# Shaping an antibody Fv against ribosomal protein uS17

The target is the bacterial small ribosomal subunit protein uS17.

Target sequence, whose residues appear without a prefix: MPKRILQGVVVSDKQNKTVVVKVERRFTHPLFQKTVRRTKNYHAHDENGAFKVGDSVTIEETAPISKLKRWRVVEATAEA

Starting Fv, with heavy (H:) and light (L:) chains each numbered sequentially: VH: EVQLVESGGGLVQPGGSLRLSCAASGFNFDFNAMTWVRQAPGKGLEWVSVIYALGQIYYADSVKGRFTISRHNSKNTLFLQMNSLRAEDTAVYYCARKGARGYLYVWGQGTTVTVSS VL: DIQMTQSPSSLSASVGDRVTITCRASQSIKYGLNWYQQKPGKAPKLLIFAASKLATGAPSRFSGSGSGTDFTLTISSLQPEDFATYYCQQDDEHHTMTFGQGTKLEIK

The two are predicted to dock like this:
């Protein structure tokens, strides 16, 4: 299966080599036809401890590193 | 194409005000931290301010209390309101997209602010 | 705040030379060190991030190394388009960003 990739914002960096990433999605409610926002927090591995609260990151699904940590922060290639 | 275009620079007297704009395109502006960096004539780069996707704002000490960074996400636009301008604020002002590891990987062309009597 | 000091402030070199520019931080760098190239009248371009990672589109003759307080940018074989000013930069845990004063690389 292709690995899932999500985009979000770091909301916690207090754990060693782990960041908590808040991912928001928006959709139109099928019955009420208005925008709905849902959020979920993901625990992602930060191998180099390089990310801090407020950083916008991409996370990639990976094999479980721990009970909650099934994601890693993707090292962004700096695009032109 | 990812693009940042600054505007709003010009000549202003000391004590005056000026508002810079930075129009963004080609990426999800809402999701990204945005930064202002300036460069005085013949000098190096100096960070001015950052605004994060969740709204956290930080300023360099040299501009704190005089400059206000803001963003209008629906218009993909970053702003810098500059008040109480001084001669040392004379510079080219760049906006830049801030990467998660603190690097600045998309820069605008700059807009020139001249503070002179 | 972390102070960034570059050496040298300027240098002259010939096409084909190996060039080394250094950057020293006043404190150990936690979130990585970045390098930029700026040509006259242009915005800076990112060359190196996280001390040693080559930015997308940057030529492979550029490399970065170092950790802690001492960092180096190396150009393995200087090309005519490499004459520019180079800046190091860091971002810290207090969201304060600082640049080195720059190194101007000129034609000999």
């Amino acid at each position: 299966m292709p690995k899932r990739i999500l985009q979000g914002v770091v909301v916690s960096d207090k754990q060693n080599k782990t960041v908590v990433v808040k991912v928001e999605r928006r959709f139109t409610h099928p019955l009420f036809q208005k925008t709905v926002r849902r959020t979920k927090n993901y625990h992602a591995h930060d191998e180099n401890g390089a990310f801090k609260v407020g950083d916008s990151v991409t996370i990639e699904e990976t094999a479980p590193i721990s009970k909650l940590k099934r994601w890693r922060v993707v090292e962004a290639t700096a695009e032109a | 194409e990812v693009q940042l275009v600054e505007s709003g620079g010009g000549l202003v007297q000391p004590g005056g005000s000026l508002r810079l704009s930075c129009a963004a395109s080609g990426f999800n502006f809402d999701f990204n931290a945005m930064t202002w960096v300036r460069q005085a004539p013949g000098k190096g780069l100096e960070w001015v301010s950052v605004i994060y996707a969740l709204g956290q704002i930080y300023y360099a000490d040299s501009v704190k209390g005089r400059f206000t960074i803001s963003r209008h996400n629906s218009k993909n636009t970053l702003f810098l309101q500059m008040n109480s301008l001084r001669a040392e604020d004379t510079a080219v002002y760049y906006c830049a997209r801030k990467g998660a590891r603190g690097y600045l990987y998309v820069w605008g062309q700059g807009t020139t602010v001249t503070v002179s009597s | 705040d972390i102070q960034m000091t570059q050496s040298p402030s300027s240098l002259s070199a010939s096409v084909g030379d190996r060039v080394t520019i250094t950057c020293r931080a006043s404190q150990s760098i936690k979130y990585g060190l970045n390098w930029y190239q700026q040509k006259p009248g242009k915005a800076p371009k990112l060359l190196i991030f996280a001390a040693s990672k080559l930015a997308t589109g940057a030529p492979s003759r550029f490399s970065g190394s170092g950790s802690g307080t001492d960092f180096t940018l190396t150009i393995s074989s200087l090309q005519p388009e490499d004459f520019a000013t180079y800046y190091c930069q860091q971002d810290d845990e207090h969201h304060t960003m600082t640049f080195g004063q720059g190194t101007k690389l000129e034609i000999k």

All structures and binding effects here come from computation, and none is measured.

## Around the target's strands and Lys52 loop

The first mutant changes H:Ala53 to Thr and L:Tyr31 to Leu, and predicted binding is weaker than for the starting Fv, which remains the reference. H:Ala53 only grazes Val9 and Ser56, whereas L:Tyr31 lies against Ala50, Phe51 and Lys52. Leucine may cover that loop less well than a broad aromatic ring, but the mutant has no reliable pose, and the two edits cannot be separated.

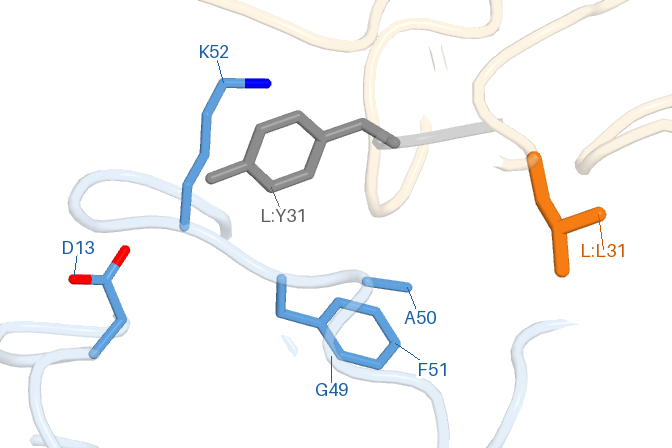
L:Tyr31 to Leu, overlaid on the reference pose near Ala50, Phe51 and Lys52, with the old side chain gray, the new one orange and target residues blue. Each close-up shows one of several predicted models, with close polar atoms joined by dashes; the text counts only contacts that most of the models share.

Changing H:Asp30 to Phe, H:Phe31 to Tyr and L:Phe49 to Ser is computed to be unfavorable. In the reference, H:Asp30 has no lasting target contact, H:Phe31 rests on Gln7, Gly8 and Ser56, and the framework residue L:Phe49 covers Ala78. Serine would give up most of that nonpolar cover, a plausible cost, although the mutant cannot be placed with confidence.

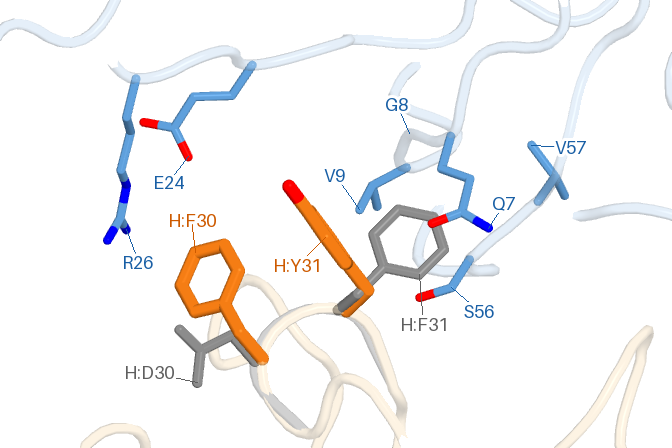
H:Phe31 to Tyr and H:Asp30 to Phe, overlaid on the reference pose near Gln7, Gly8, Arg26 and Ser56.

The single edit H:Lys98 to Trp gives a predicted loss. This CDR-H3 lysine forms a salt bridge with Asp55 while sitting near the like-charged Lys52. Tryptophan would relieve the repulsion, but it also removes the salt bridge and adds a bulky ring. With no dependable pose, it is unclear whether charge or size matters more.

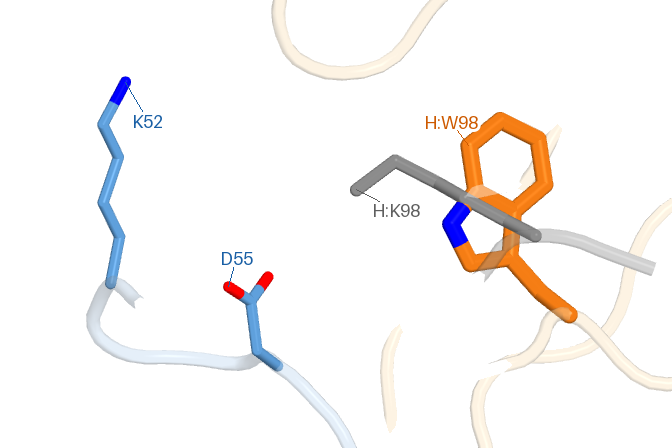
H:Lys98 to Trp, beside Lys52 and Asp55.

## The heavy chain along the strands

With H:Phe31 to Arg and H:Tyr52 to Asn, predicted affinity is higher, and this mutant becomes the reference. H:Arg31 keeps the backbone hydrogen bond to Ser56 but lacks the ring's packing, while H:Asn52 still meets Gly54. Nearby in CDR-H2, H:Ala53 now packs against Val9, and H:Leu54 reaches Val11 and Gly54. Removing two rings may let this loop settle closer to the strands, though neither edit can take the credit alone.

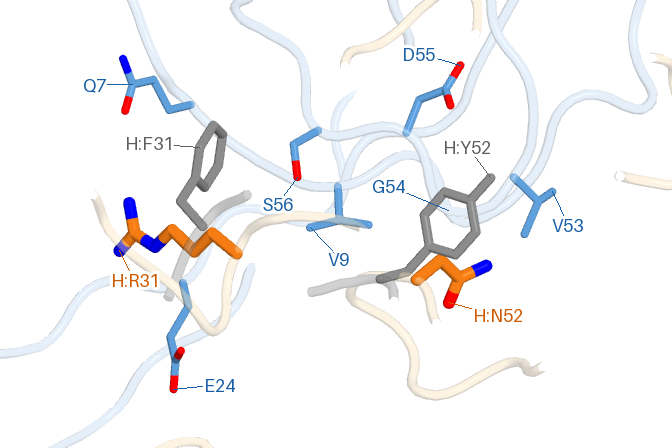
H:Phe31 to Arg and H:Tyr52 to Asn, with Gln7, Val9, Gly54 and Ser56.

Taking H:Arg31 back to Phe while changing H:Gln56 to Lys lowers predicted affinity, so neither edit is kept. The phenylalanine retains the backbone bond to Ser56 and now lies against Glu24. H:Lys56 loses the glutamine's faint touch on Val53, and L:Tyr31 slips off Lys52. This fits a preference for arginine at H:31, but the added lysine could also be responsible.

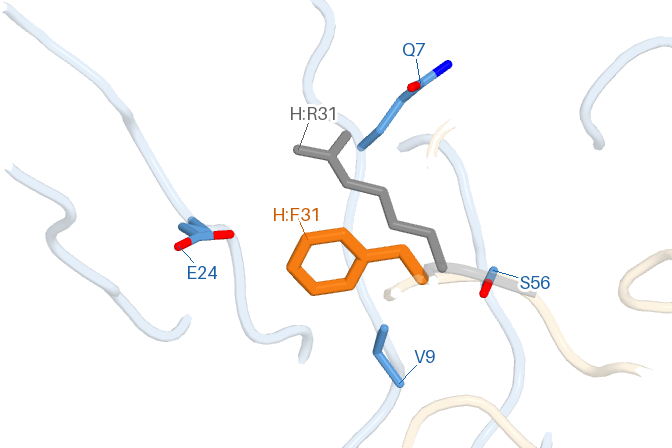
H:Arg31 to Phe, near Gln7, Val9, Glu24 and Ser56.

## The target's C-terminal tail and Lys52

Together, H:Tyr105 to Asp, L:Ile29 to Val and L:His95 to Asn bring a predicted gain, and all three enter the reference. Where the histidine simply rests against Lys52, L:Asn95 forms a hydrogen bond, a natural role for an amide oxygen beside a lysine. H:Asp105 only brushes Ala78 and Glu79, giving up the tyrosine's packing on Glu79, and L:29 has no steady contact before or after.

Elsewhere, Ala80 trades H:Val106 for packing with L:Ala55 and a backbone bond with L:Thr56, and H:Arg31 gains a hydrogen bond to Gln7. The benefit may therefore come from several parts of the interface.

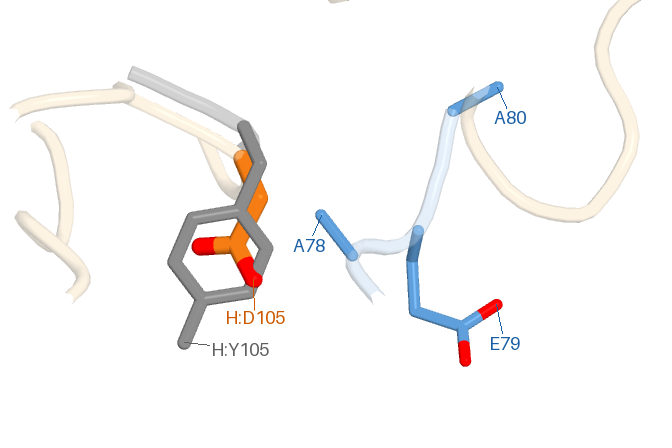
H:Tyr105 to Asp, beside Ala78, Glu79 and Ala80.

The mutant carrying L:Ala55 to His and L:Asn95 to His is expected to be a weaker binder. The larger residue at L:55 contacts Ala78 instead of Ala80, and its neighbor L:Thr56 loses its backbone-to-backbone bonds with both. L:His95 touches Lys52 without a hydrogen bond, and the bond from H:Arg31 to Gln7 also disappears. These lost polar contacts probably contribute, and the reference stands.

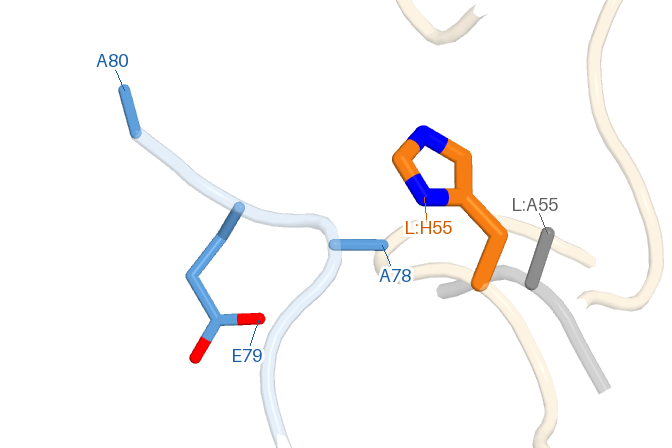
L:Ala55 to His, with Ala78, Glu79 and Ala80.

Combining H:Asn52 to Leu, H:Gln56 to Tyr and L:Asn95 to Trp produces a large predicted loss. The three original amides respectively sit against Gly54, graze Val53 and bond to Lys52. Their replacements are bulkier and more hydrophobic, and tryptophan has no side-chain oxygen to offer the lysine. Crowding at this turn is a reasonable guess, but no trustworthy pose is available to check it.

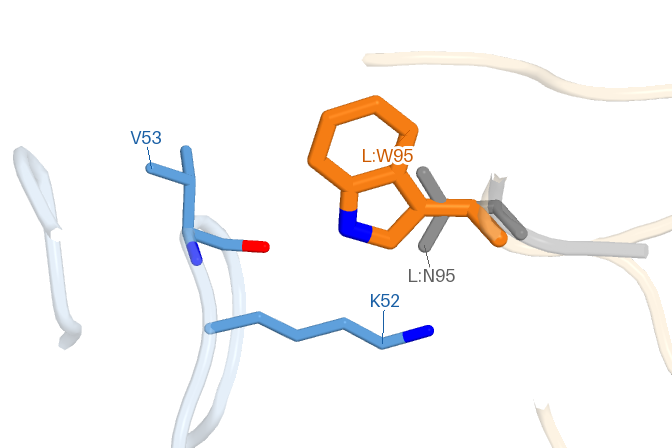
L:Asn95 to Trp, overlaid on the reference pose beside Lys52 and Val53.

Predicted binding is much weaker after H:Arg31 to Asn, L:Tyr31 to Arg and L:Asp92 to Ile. The shorter H:Asn31 touches Val9 and keeps the Ser56 backbone bond but no longer reaches Gln7. L:Arg31 abandons the tyrosine's packing on Ala50 and Lys52, and L:Ile92 loses a backbone hydrogen bond to Lys52. The light-chain edits also add a positive charge and remove a negative one, which probably makes the site less welcoming to a lysine.

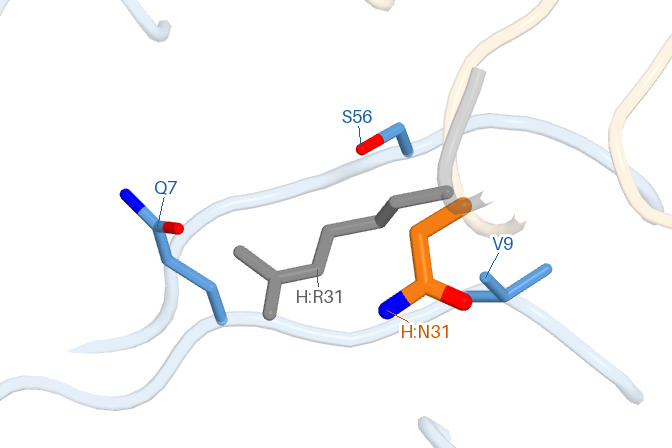
H:Arg31 to Asn, near Gln7, Val9 and Ser56.

Within CDR-L3, L:Asp92 to Val with L:Asn95 to His is computed to be strongly unfavorable. Both positions lose their hydrogen bonds to Lys52. The L:Asp91 salt bridge and the L:Tyr31 packing go too, although neither residue is edited, and a new contact between L:His94 and Lys52 apparently cannot compensate. The residues around this lysine seem to work as a unit.

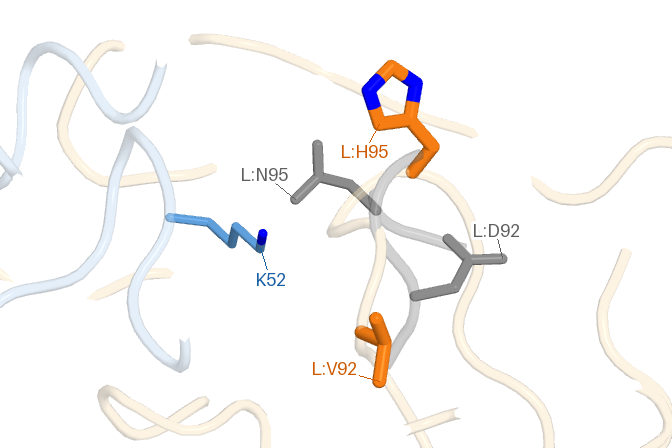
L:Asp92 to Val and L:Asn95 to His, around Lys52.

Changing L:Thr56 to Ile and L:Asn95 to Val gives lower predicted affinity. Threonine holds the tail through backbone bonds with Ala78 and Ala80, a side-chain bond to the Ala78 backbone, and packing on Glu79. Isoleucine, which has no hydroxyl, keeps only the backbone bond with Ala78, while L:Val95 loses touch with Lys52. Either polar-to-nonpolar swap could explain the result, and the reference is unchanged.

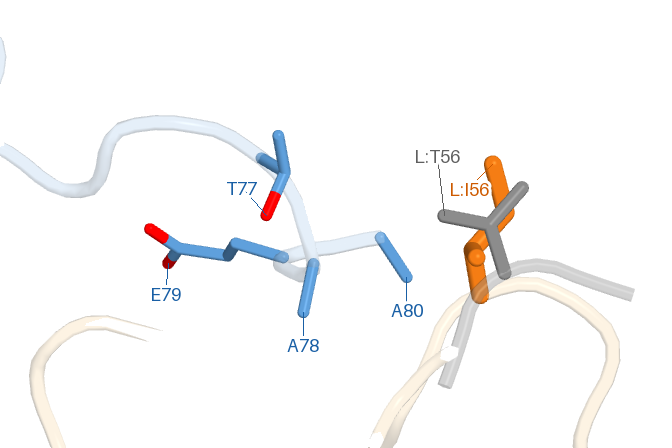
L:Thr56 to Ile, along Thr77, Ala78, Glu79 and Ala80.

## The Val9 patch and the charged contacts

The pair H:Leu54 to Pro and L:Asp91 to Ala is expected to make a far weaker binder. In the reference, the leucine covers Val9, Val11 and Gly54, and the aspartate pairs with Lys52. Proline has less reach and constrains the backbone, while alanine cannot form a salt bridge. Two separate anchors may thus fail at once, though the mutant's pose is too uncertain to show this.

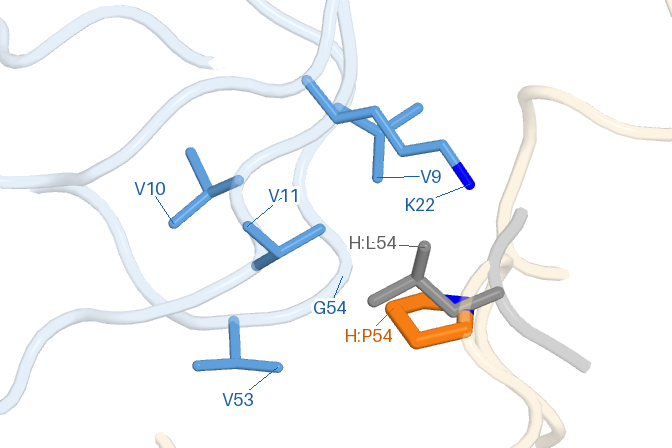
H:Leu54 to Pro, near Val9, Val11 and Gly54.

On its own, H:Tyr103 to Arg is computed to be favorable, and it joins the reference. The tyrosine lies against Ala78, whereas the arginine merely skims Ala76. H:Arg31 gains packing on Gly8 and Val9, but H:Ala100 leaves Asp55, L:Ala55 leaves Ala80, and L:Thr56 loses a backbone bond with Ala78. A positive charge may suit a tail bearing Glu75 and Glu79, yet H:Arg103 forms no salt bridge, so its contacts do not explain the gain.

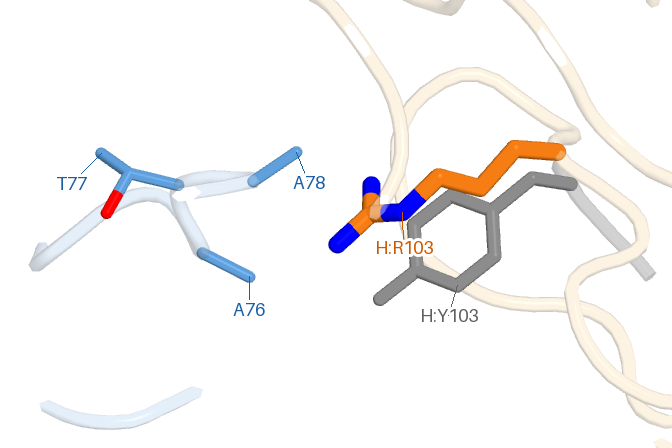
H:Tyr103 to Arg, beside Ala76, Thr77 and Ala78.

With H:Arg31 to Glu, H:Ala53 to Leu and L:Asn95 to Asp, predicted affinity is far lower. H:Glu31 loses the arginine's contacts with Gln7, Gly8 and Val9, while H:Leu53 touches Ser56 as well as Val9. L:Asp95 makes a salt bridge with Lys52 but sits near the like-charged Asp55. The pose shifts, L:Asp92 loses its bond to Lys52, and H:Arg103 pairs with Glu75. New salt bridges need not improve a prediction when they arrive with repulsion and lost packing.

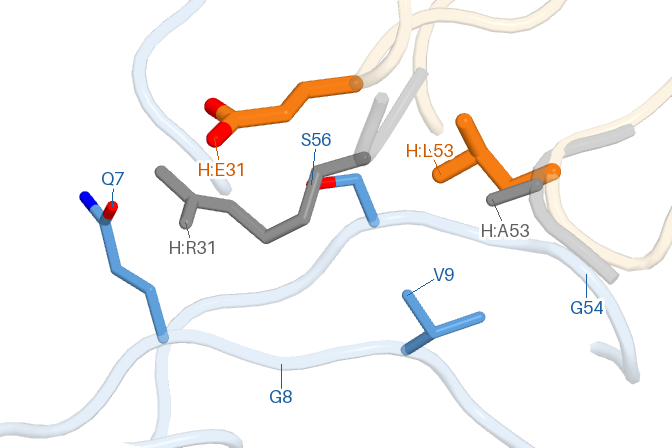
H:Arg31 to Glu and H:Ala53 to Leu, with Gln7, Gly8, Val9 and Ser56.

Changing H:Leu54 to Val and H:Arg101 to Val causes a large predicted loss. H:Val54 still meets Gly54 but misses Val9 and Val11, suggesting that this position needs reach as well as hydrophobicity. H:Val101 gives up the salt bridge to Glu75 and only grazes Ala50 and Asp55. The Fv also shifts on the target, and H:Arg31 loses its packing on Gln7.

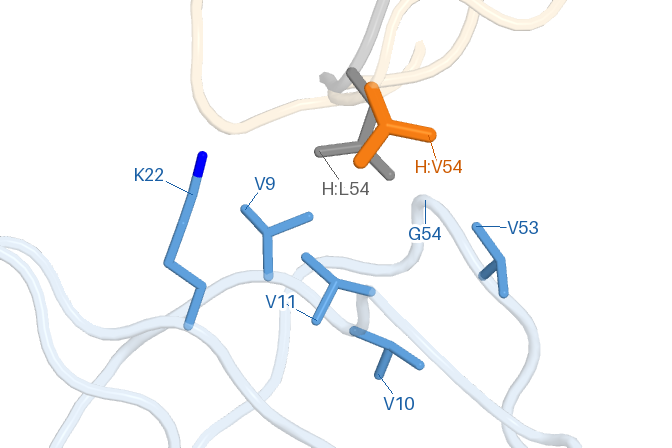
H:Leu54 to Val, near Val9, Val11 and Gly54.

For H:Arg31 to Phe, H:Gln56 to Lys and L:Asp91 to Ser, predicted binding is much weaker. Phenylalanine touches Gln7 and Val9 without the hydrogen bond to Gln7, and H:Lys56 finds no steady partner. L:Ser91 loses the Lys52 salt bridge, and the bonds from L:Asp92 and L:Asn95 go with it, while H:Lys98 and L:Tyr31 engage Asp55. The same heavy-chain pair costs less in the earlier mutant, which points toward L:Asp91, although the two references differ.

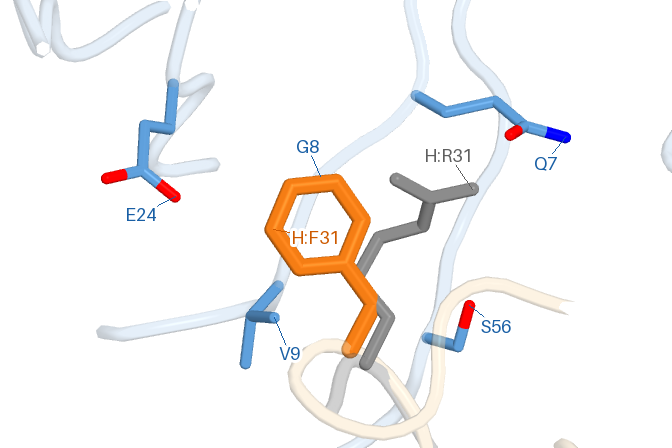
H:Arg31 to Phe, beside Gln7, Gly8, Val9 and Ser56.

## The whole interface

The best design overall carries H:Phe31 to Arg, H:Tyr52 to Asn, H:Tyr103 to Arg, H:Tyr105 to Asp, L:Ile29 to Val and L:His95 to Asn. It is expected to be a much stronger binder than the starting Fv, with moderate confidence in its modelled interface.

Final sequence: VH: EVQLVESGGGLVQPGGSLRLSCAASGFNFDRNAMTWVRQAPGKGLEWVSVINALGQIYYADSVKGRFTISRHNSKNTLFLQMNSLRAEDTAVYYCARKGARGRLDVWGQGTTVTVSS VL: DIQMTQSPSSLSASVGDRVTITCRASQSVKYGLNWYQQKPGKAPKLLIFAASKLATGAPSRFSGSGSGTDFTLTISSLQPEDFATYYCQQDDEHNTMTFGQGTKLEIK

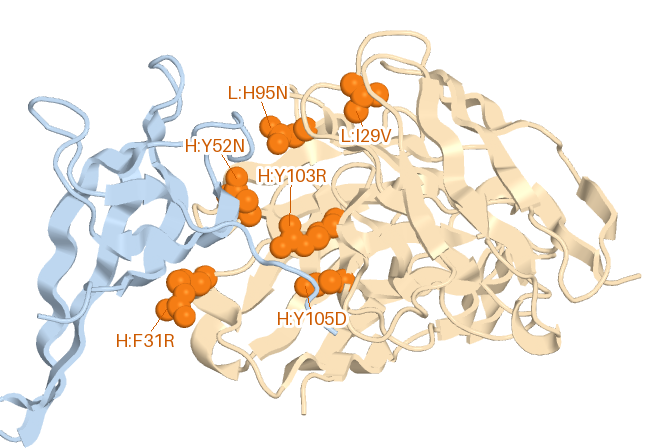
The final complex, with the target pale blue, the Fv pale orange and side chains that differ from the start as orange spheres.

The predictions favor a polar, partly acidic cradle for Lys52: a carboxylate at L:91, a backbone hydrogen bond from L:Asp92 and a small neutral amide at L:95, with an aromatic ring at L:31 alongside. On the strands, they favor a long hydrogen-bond donor at H:31 to reach Gln7, compact residues at H:52 and H:53, and a leucine at H:54 spanning Val9 and Val11. Toward the tail, the favored design pairs Glu75 with H:Arg101 and L:Lys53, lays L:Phe49 along Ala76 to Ala78, and has arginine in place of tyrosine at H:103.

The predictions argue against removing the acids around Lys52, placing aromatic, hydrophobic or acidic residues at L:95, shortening H:Leu54 or H:Arg101, and putting tryptophan at H:98. Only the edits at H:98 and H:103 are tested alone, so the other preferences are inferences from combined edits and their modelled contacts.